The target, mini-ribonuclease 3 from Thermotoga: MEKLFRFEAEPEKLPPAVLAYLGDAVLELIFRSRFTGDYRMSVIHERVKEHTSKHGQAWMLENIWNLLDEREQEIVKRAMNSKAAKRHGNDPTYRKSTGFEALIGYLFLKREFDRIEELLRVVMDLESLRKKNPGGSAQE

The starting binder, a nanobody (VHH): EVKLVESGGGLVQPGGSLRLSCAASGSDFIFLSRGWYRQTPGKQRDLVADIFGNGFTFYGDSVKGRFTISRDNTKNTVYLQMNSLKPEDTAVYYCYGTDLDVDSYWGQGTQVTVSS

Co-folded model of the target and the binder:
């Protein structure tokens, strides 16, 4: 499978918009694949949207922030201040979702697939707890 | 229903300081991201500062090193300490909070004027 992709030795040199563009596709693929077990397209679509929406991605970023190392945090900060992040009226949620997507795109291009899995496993576990306590805090 | 109430704006001389407050009422905001934007006449709103639910802070480039955002979860209040104020900091300052089910909640704004 990996032979189908082009990787990048220095993805930190790419524009944040390019990283986020790729990260969006990576996240979509991961969540679409994960929710196929629901069998109904309307249910699959809704569950995928919960994770790929700007609100879902902003929530994920906030909950993994303390797990990020210095280089990962710098990728996110640069993306959140980028022109791409400001396109939708400088919306706070969209700015954070752009940061999260750029992080995932960066990790993908560096072939850090286990790191992506580690980060997403944390947020999936937290989401399961949040669904048992709707309207509560995203962090416990 | 969520309500955000700003206070602490006013007129100040260049080099002076102000502290803005944003009290929230309604839903439980303890772990929501909160922050400040500002708007000058004829321009888009611009990020001043943001504080994540976990306490991480993020600043716009023009205020970094001069402004400090903080939160007091026991009072459900966010503060913006504004030091070394410049005339270009003159703006209406809006606080916001982000909800999981809604884009953002905004306060009504408070005027900050930095002038001799």
């Amino acid at each position: 499978m990996e032979k189908l992709f082009r990787f990048e030795a220095e993805p930190e040199k790419l524009p944040p918009a390019v990283l986020a563009y790729l990260g969006d596709a990576v996240l979509e693929l991961i969540f679409r694949s994960r929710f196929t077990g629901d069998y109904r397209m309307s249910v699959i679509h809704e569950r995928v949207k919960e994770h790929t929406s700007k609100h879902g991605q902003a929530w994920m970023l906030e909950n993994i922030w303390n797990l990020l190392d210095e280089r990962e945090q710098e990728i996110v900060k640069r993306a959140m201040n980028s022109k791409a992040a400001k396109r939708h009226g400088n919306d706070p949620t969209y700015r954070k979702s752009t940061g999260f997507e750029a992080l995932i795109g960066y990790l993908f291009l560096k072939r850090e697939f286990d790191r992506i899995e580690e980060l997403l496993r944390v947020v999936m576990d937290l989401e399961s707890l949040r669904k048992k306590n709707p309207g509560g805090s995203a962090q416990e | 229903e969520v309500k955000l109430v700003e206070s602490g704006g006013g007129l100040v001389q260049p080099g002076g300081s102000l502290r803005l407050s944003c009290a929230a009422s309604g839903s439980d905001f303890i772990f929501l991201s909160r922050g400040w934007y500002r708007q000058t006449p004829g321009k888009q709103r611009d990020l001043v500062a943001d504080i994540f639910g976990n306490g991480f802070t993020f600043y716009g480039d023009s205020v970094k090193g001069r402004f400090t955002i903080s939160r007091d979860n026991t009072k459900n209040t966010v503060y913006l300490q504004m030091n070394s104020l410049k005339p270009e900091d003159t703006a209406v300052y809006y606080c916001y909070g982000t909800d999981l089910d809604v884009d953002s909640y905004w306060g009504q704004g408070t005027q900050v004027t930095v002038s001799s």

The site is mostly helical, with target Trp59, Trp65, Met80 and Pro92 offering nonpolar surface among charged neighbors. Initially, the binder's CDR2 presents Phe52, Phe56 and Phe58, its Asp50 pairs with target Arg95 and Lys96, and its CDR3 reaches target His55 and Trp59.

Numbering runs sequentially along each chain, following no antibody scheme, and residues are the binder's unless marked as the target's. Every structure and outcome here is computed, and none has been tested experimentally.

## Variant 1: three loops

What does Phe31→Ile + Phe58→Asn + Asp103→Arg do?

Prediction: It destabilizes the complex, leaving no reliable pose. Phe31 only grazes the target, but Phe58 lies against target Lys77, Met80 and Asn81, and Asp103 pairs with target Lys54. Lost packing or reversed charge could be responsible.

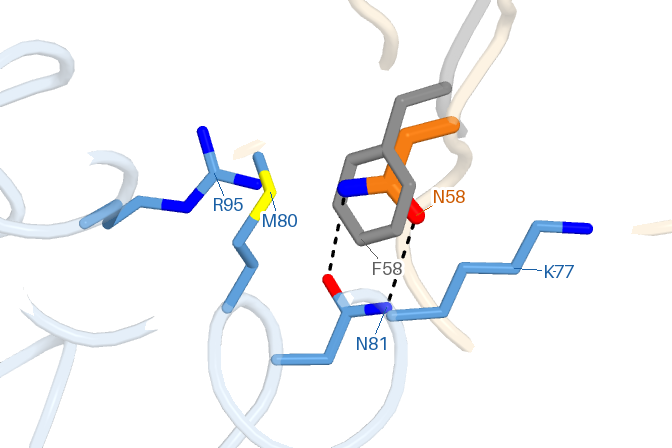
Phe58→Asn near target Lys77, Met80 and Asn81, with the old side chain gray, the new orange and target residues blue. In every panel, a dashed line is a polar contact in that particular model; the text follows the consensus of the predictions, so the two can differ.

## Variant 2: amide to hydroxyl

Does Asn54→Ser in CDR2 matter?

Prediction: Modelled affinity is essentially unchanged. A hydrogen bond to the backbone of target Glu62 gives way to faint contact with target Asn66, suggesting that the bond contributes little. The starting design remains the incumbent, the best so far.

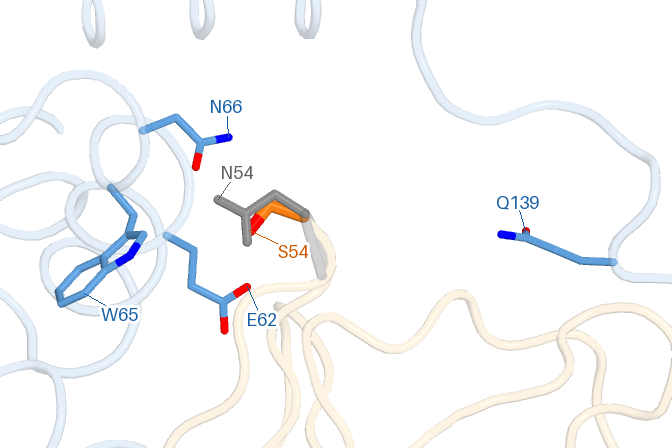
Asn54→Ser near target Glu62, Trp65 and Asn66.

## Variant 3: polar groups

How does Phe31→Tyr + Ser33→Arg + Leu100→Gln fare?

Prediction: Expected affinity is lower, and the pose is uncertain. Ser33 in CDR1 hydrogen-bonds to target Lys96, which might repel arginine. Leu100 in CDR3 rests on target Trp59 and Arg130, where glutamine may pack less well.

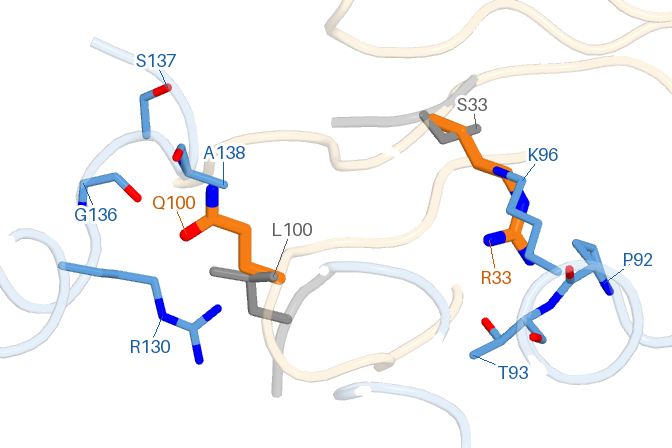
Ser33→Arg + Leu100→Gln overlaid on the earlier pose, near target Lys96 and Arg130.

## Variant 4: CDR2 and CDR3

What follows from Phe52→Met + Gly53→Ser + Val102→Gly?

Prediction: The complex is stabilized, making this the incumbent. Flexible Met52 keeps the ring's packing against target Glu62 and Trp65, Ser53 only skims target Glu62, and position 102 moves its backbone hydrogen bond from target His55 to target Thr93. Elsewhere, Leu32 gains target Glu62 and Asp61 bonds to target Asn81, although Leu100's packing and Asp103's salt bridge disappear. No single swap can be credited.

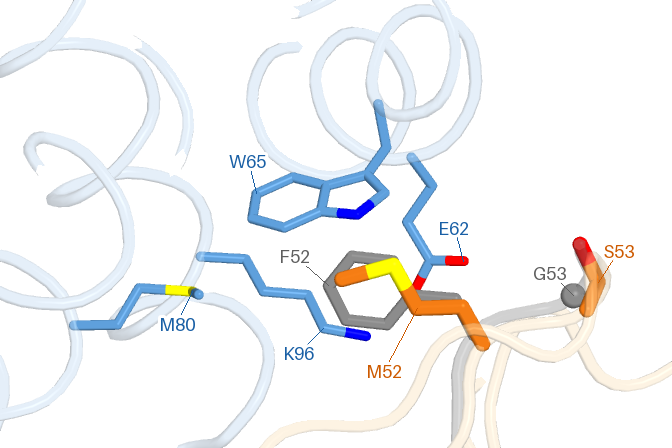
Phe52→Met + Gly53→Ser near target Glu62, Trp65 and Lys96.

## Variant 5: ring to branch

What about Phe56→Leu in CDR2?

Prediction: Computed affinity falls sharply. Phe56 lies against target Trp65 and Asn66, whereas leucine yields no dependable pose. This arrangement apparently relies on the broad aromatic face.

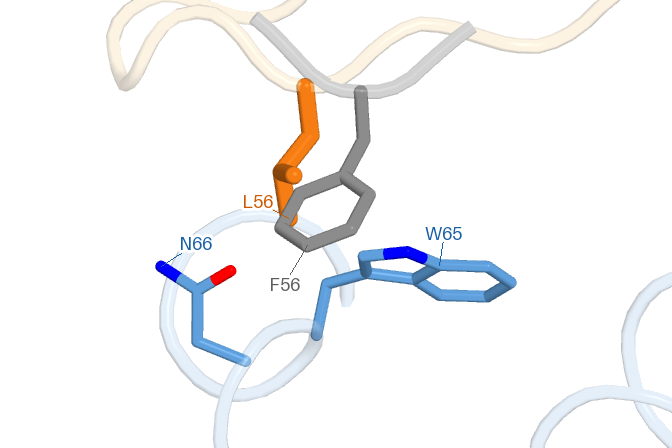
Phe56→Leu beside target Trp65 and Asn66.

## Variant 6: branch to ring

And the opposite exchange in CDR1, Leu32→Phe?

Prediction: Stability is about the same, so Leu32 stays. Leucine contacts target Trp59 and Glu62, while phenylalanine keeps only the latter, with no evident benefit from its bulk.

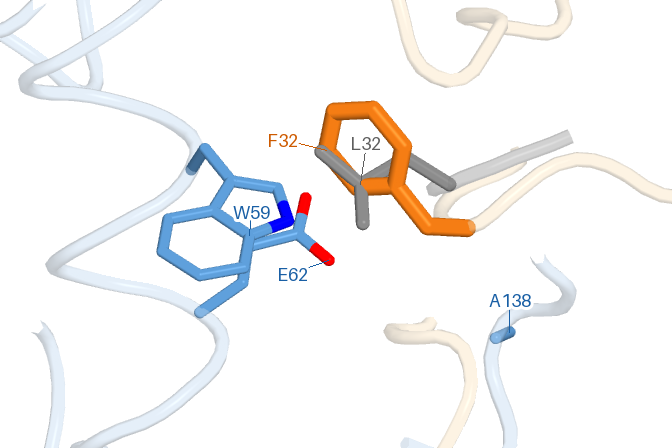
Leu32→Phe beside target Trp59 and Glu62.

## Variant 7: an isomer

Does Ile30→Leu in CDR1 register?

Prediction: Modelled affinity holds level, and the incumbent stands. Isoleucine brushes target Gln139 and leucine target Gly135, consistent with a peripheral position.

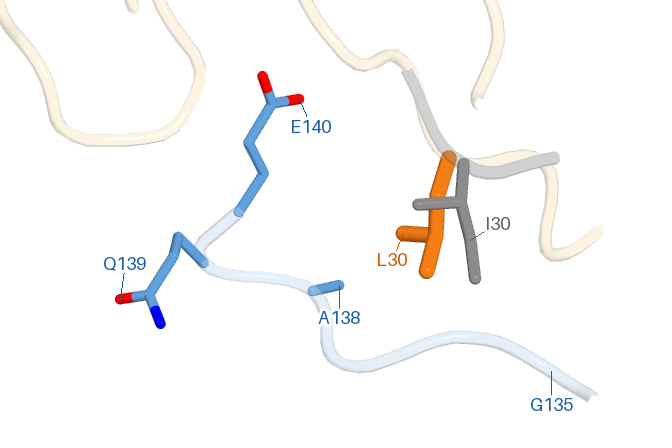
Ile30→Leu near target Gly135 and Gln139.

## Variant 8: leucines and a charge

What comes of Phe56→Leu + Phe58→Leu + Asp103→Arg?

Prediction: It destabilizes the complex, and no clear pose emerges. The rings cover target Trp65, Asn66, Lys77, Met80 and Asn81, while Asp103 now hardly reaches target His55. Phe56→Leu, already harmful alone, could explain the loss.

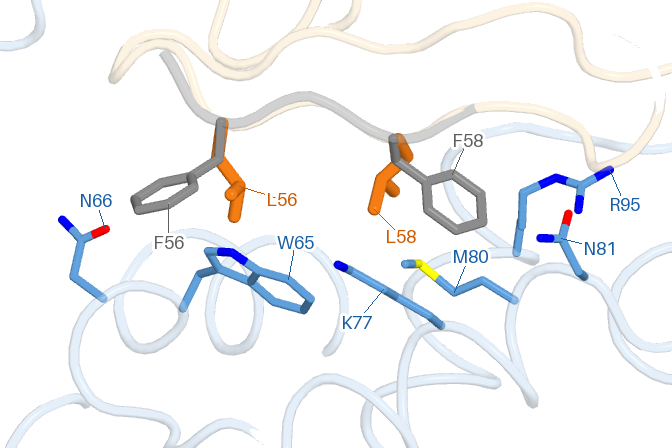
Phe56→Leu + Phe58→Leu overlaid on the earlier pose, near target Trp65, Lys77 and Met80.

## Variant 9: position 54 again

How does Asn54→Ser behave in the present incumbent?

Prediction: Expected affinity is higher, and the swap is kept. Asparagine's hydrogen bond to target Asn66 goes, serine finds no steady partner, and framework Gln44 gains packing against target Gly89. These contacts do not clearly explain the gain, but the contrast with variant 2 shows that a swap's effect depends on its background.

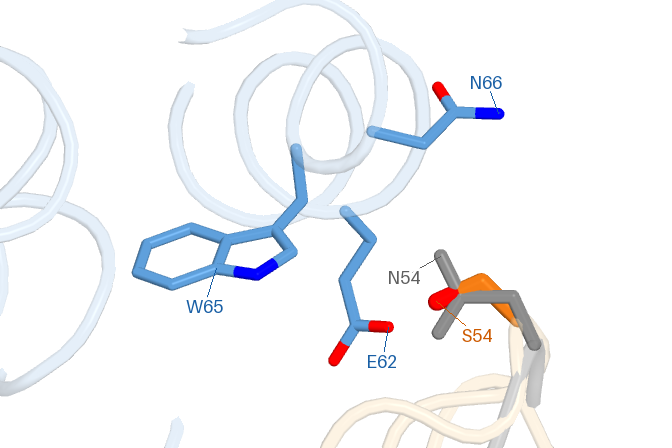
Asn54→Ser beside target Glu62, Trp65 and Asn66.

## Variant 10: aliphatic side chains

Where does Phe56→Leu + Phe58→Leu + Thr98→Ile lead?

Prediction: It stabilizes the complex and becomes the incumbent. The pose shifts, setting Leu56 against target Leu61, Trp65 and Met80, a hydrophobic patch suited to a branched chain. Leu58 moves to target Pro92, Arg95 and Lys96, whose ring and long stems offer nonpolar surface. Framework Leu47 replaces Tyr37 against target Asn90 and Pro92.

Ile98 scarcely touches the target. Still, it distinguishes this design from variant 8, along with Ser54 and the retained Asp103, and any of these might enable the shift.

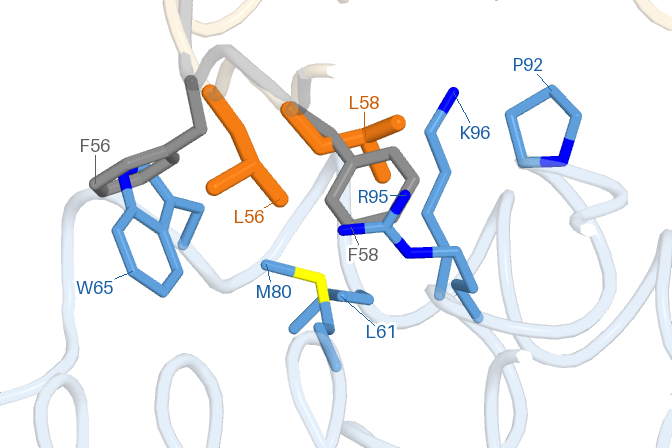
Phe56→Leu + Phe58→Leu, with the old binder overlaid on the new pose, near target Leu61, Trp65, Met80 and Pro92.

## Variant 11: a phenol

What does Leu32→Tyr bring to CDR1?

Prediction: Computed affinity is much lower. Tyrosine trades packing against target Trp59 and Glu62 for contact with target Ala58 and a hydrogen bond to target His55. Leu100 loses its backbone bond to that histidine, so the new hydroxyl may compete with CDR3, which would fit the earlier tolerance of phenylalanine.

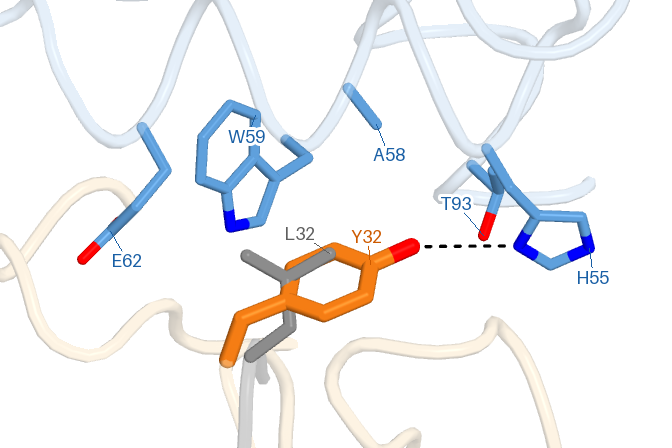
Leu32→Tyr among target His55, Ala58, Trp59 and Glu62.

## Variant 12: a ring and two acids

How about Tyr59→His + Asp99→Glu + Asp101→Gly?

Prediction: The complex is destabilized. Position 59 in CDR2 loses its backbone hydrogen bond to target Arg95, and glycine removes Asp101's salt bridge with target Arg130. Neighboring CDR3 backbone bonds also vanish, perhaps because the loop loosens. Position 99 makes little contact either way.

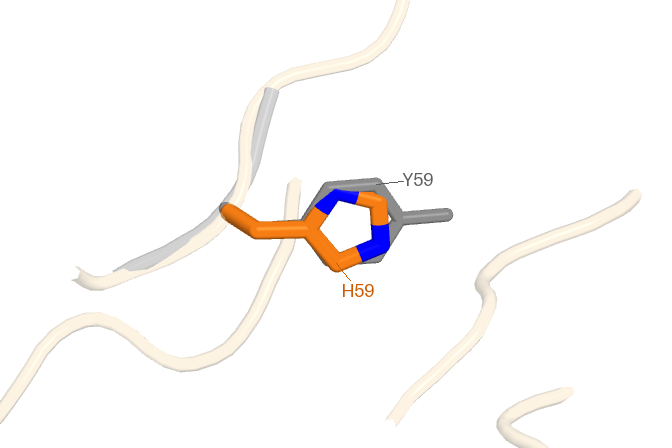
Tyr59→His, with no target residue close enough to draw.

## Variant 13: within CDR3

What happens with Tyr96→Phe + Ile98→Thr + Asp101→Phe?

Prediction: Modelled affinity drops steeply, with no trustworthy pose. Tyr96 and Ile98 touch the target only lightly, whereas Asp101 pairs with target Arg130, as phenylalanine cannot. That loss or an altered loop shape may contribute.

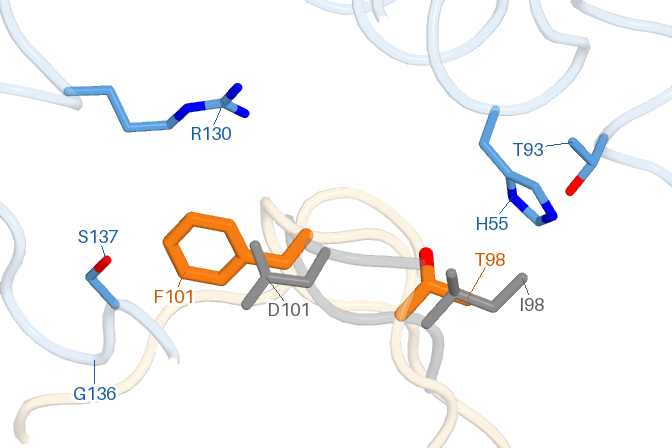
Ile98→Thr + Asp101→Phe near target His55, Thr93 and Arg130.

## Variant 14: phenylalanine at 56

What is the effect of Leu56→Phe + Tyr96→His + Asp99→Gly?

Prediction: It greatly destabilizes the complex, leaving the pose unresolved. A ring may not fit where Leu56 meets target Leu61, Trp65 and Met80. The CDR3 swaps replace only marginal contacts but could reshape that loop.

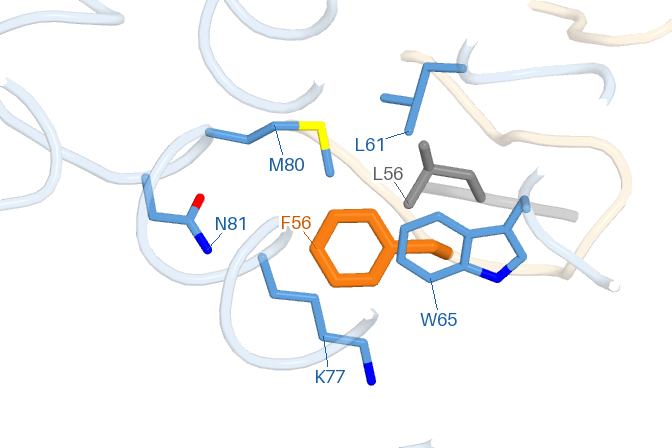
Leu56→Phe near target Leu61, Trp65 and Met80.

## Variant 15: an imidazole

Does Ser53→His in CDR2 change anything?

Prediction: Expected affinity is higher, and His53 joins the incumbent. Serine hydrogen-bonds to target Glu62, which histidine merely grazes. The gain belongs to this swap, but the contacts do not explain it.

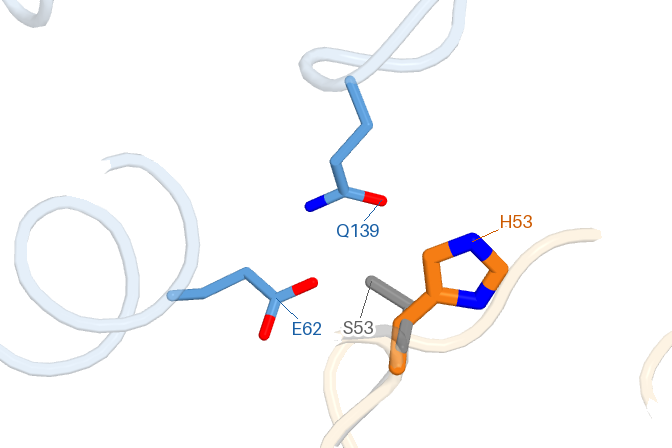
Ser53→His near target Glu62 and Gln139.

## Variant 16: shape and charge

How does Leu56→Ile + Leu100→Arg + Ser104→Asn compare?

Prediction: The complex is stabilized, and all three swaps carry forward. Ile56 keeps target Leu61, Trp65 and Met80, while His53 gains a backbone hydrogen bond to target Glu62. Position 100 exchanges backbone bonds to target His55 and Arg130 for packing against target Trp59. Arginine often sits well on aromatic faces, perhaps offsetting repulsion from target Arg130. Position 104 has no steady contact before or after, and no swap's contribution is isolated.

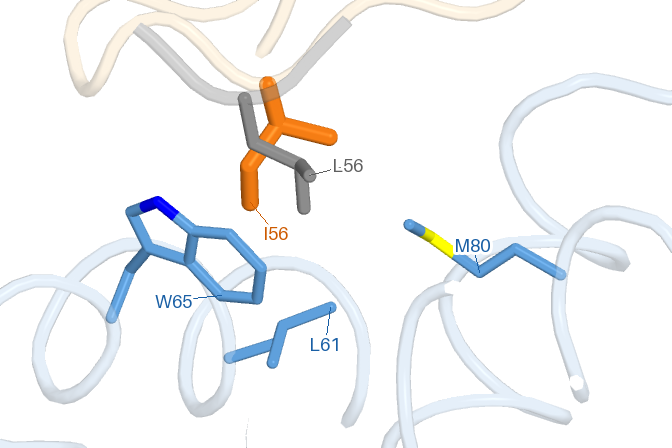
Leu56→Ile beside target Leu61, Trp65 and Met80.

## Variant 17: CDR1 and CDR2

What results from Leu32→Tyr + His53→Ser + Ile56→Leu?

Prediction: Computed affinity is far lower. Position 32 loses target Ala58, position 56 loses target Leu61, and Tyr59 loses its bond to target Arg95, although Ser53 bonds to target Glu62. Single swaps already disfavor Tyr32 and Ser53, so both plausibly contribute.

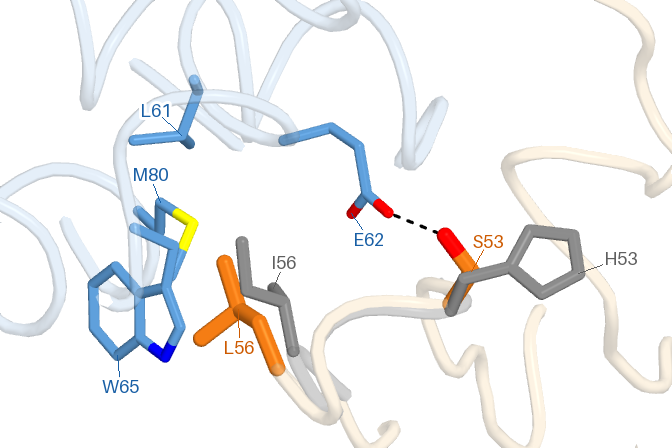
His53→Ser + Ile56→Leu near target Leu61, Glu62, Trp65 and Met80.

## What this target wants

Variant 16 is the best overall, with predicted affinity far above that of the start: EVKLVESGGGLVQPGGSLRLSCAASGSDFIFLSRGWYRQTPGKQRDLVADIMHSGITLYGDSVKGRFTISRDNTKNTVYLQMNSLKPEDTAVYYCYGIDRDGDNYWGQGTQVTVSS

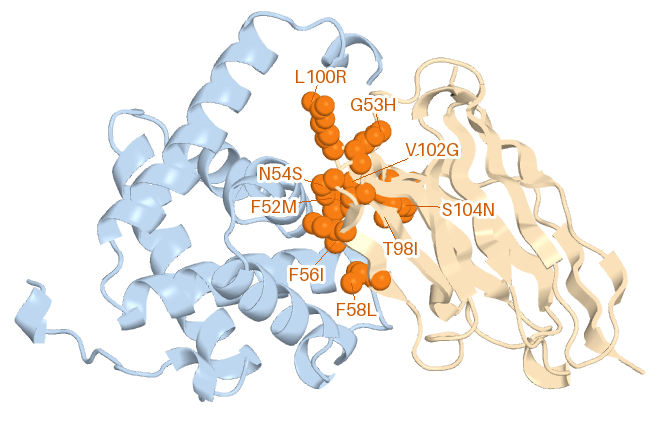
The final complex, with the target pale blue, the binder pale orange and side chains that differ from the start as orange spheres.

The predictions favor an interface carried by CDR2. In the final pose, that means branched aliphatic side chains at 56, against target Leu61, Trp65 and Met80, and at 58, against target Met80, Pro92, Arg95 and Lys96. Flexible Met52, His53 and small, polar Ser54 gather around target Glu62.

Around this core, Ser33 and acidic Asp50 engage target Lys96, Asp61 pairs with target Lys86, Leu47 covers target Pro92, and Tyr59's backbone bonds to target Arg95. Leu32 and Arg100 both lie against target Trp59.

The predictions disfavor tyrosine at 32 and, less certainly because the swaps come in groups, arginine at 33 or 103 and removal of Asp101. They also favor judging each swap in context: leucine at 56 is strongly destabilizing alone in the earlier pose, yet belongs to a stabilizing combination in the shifted one.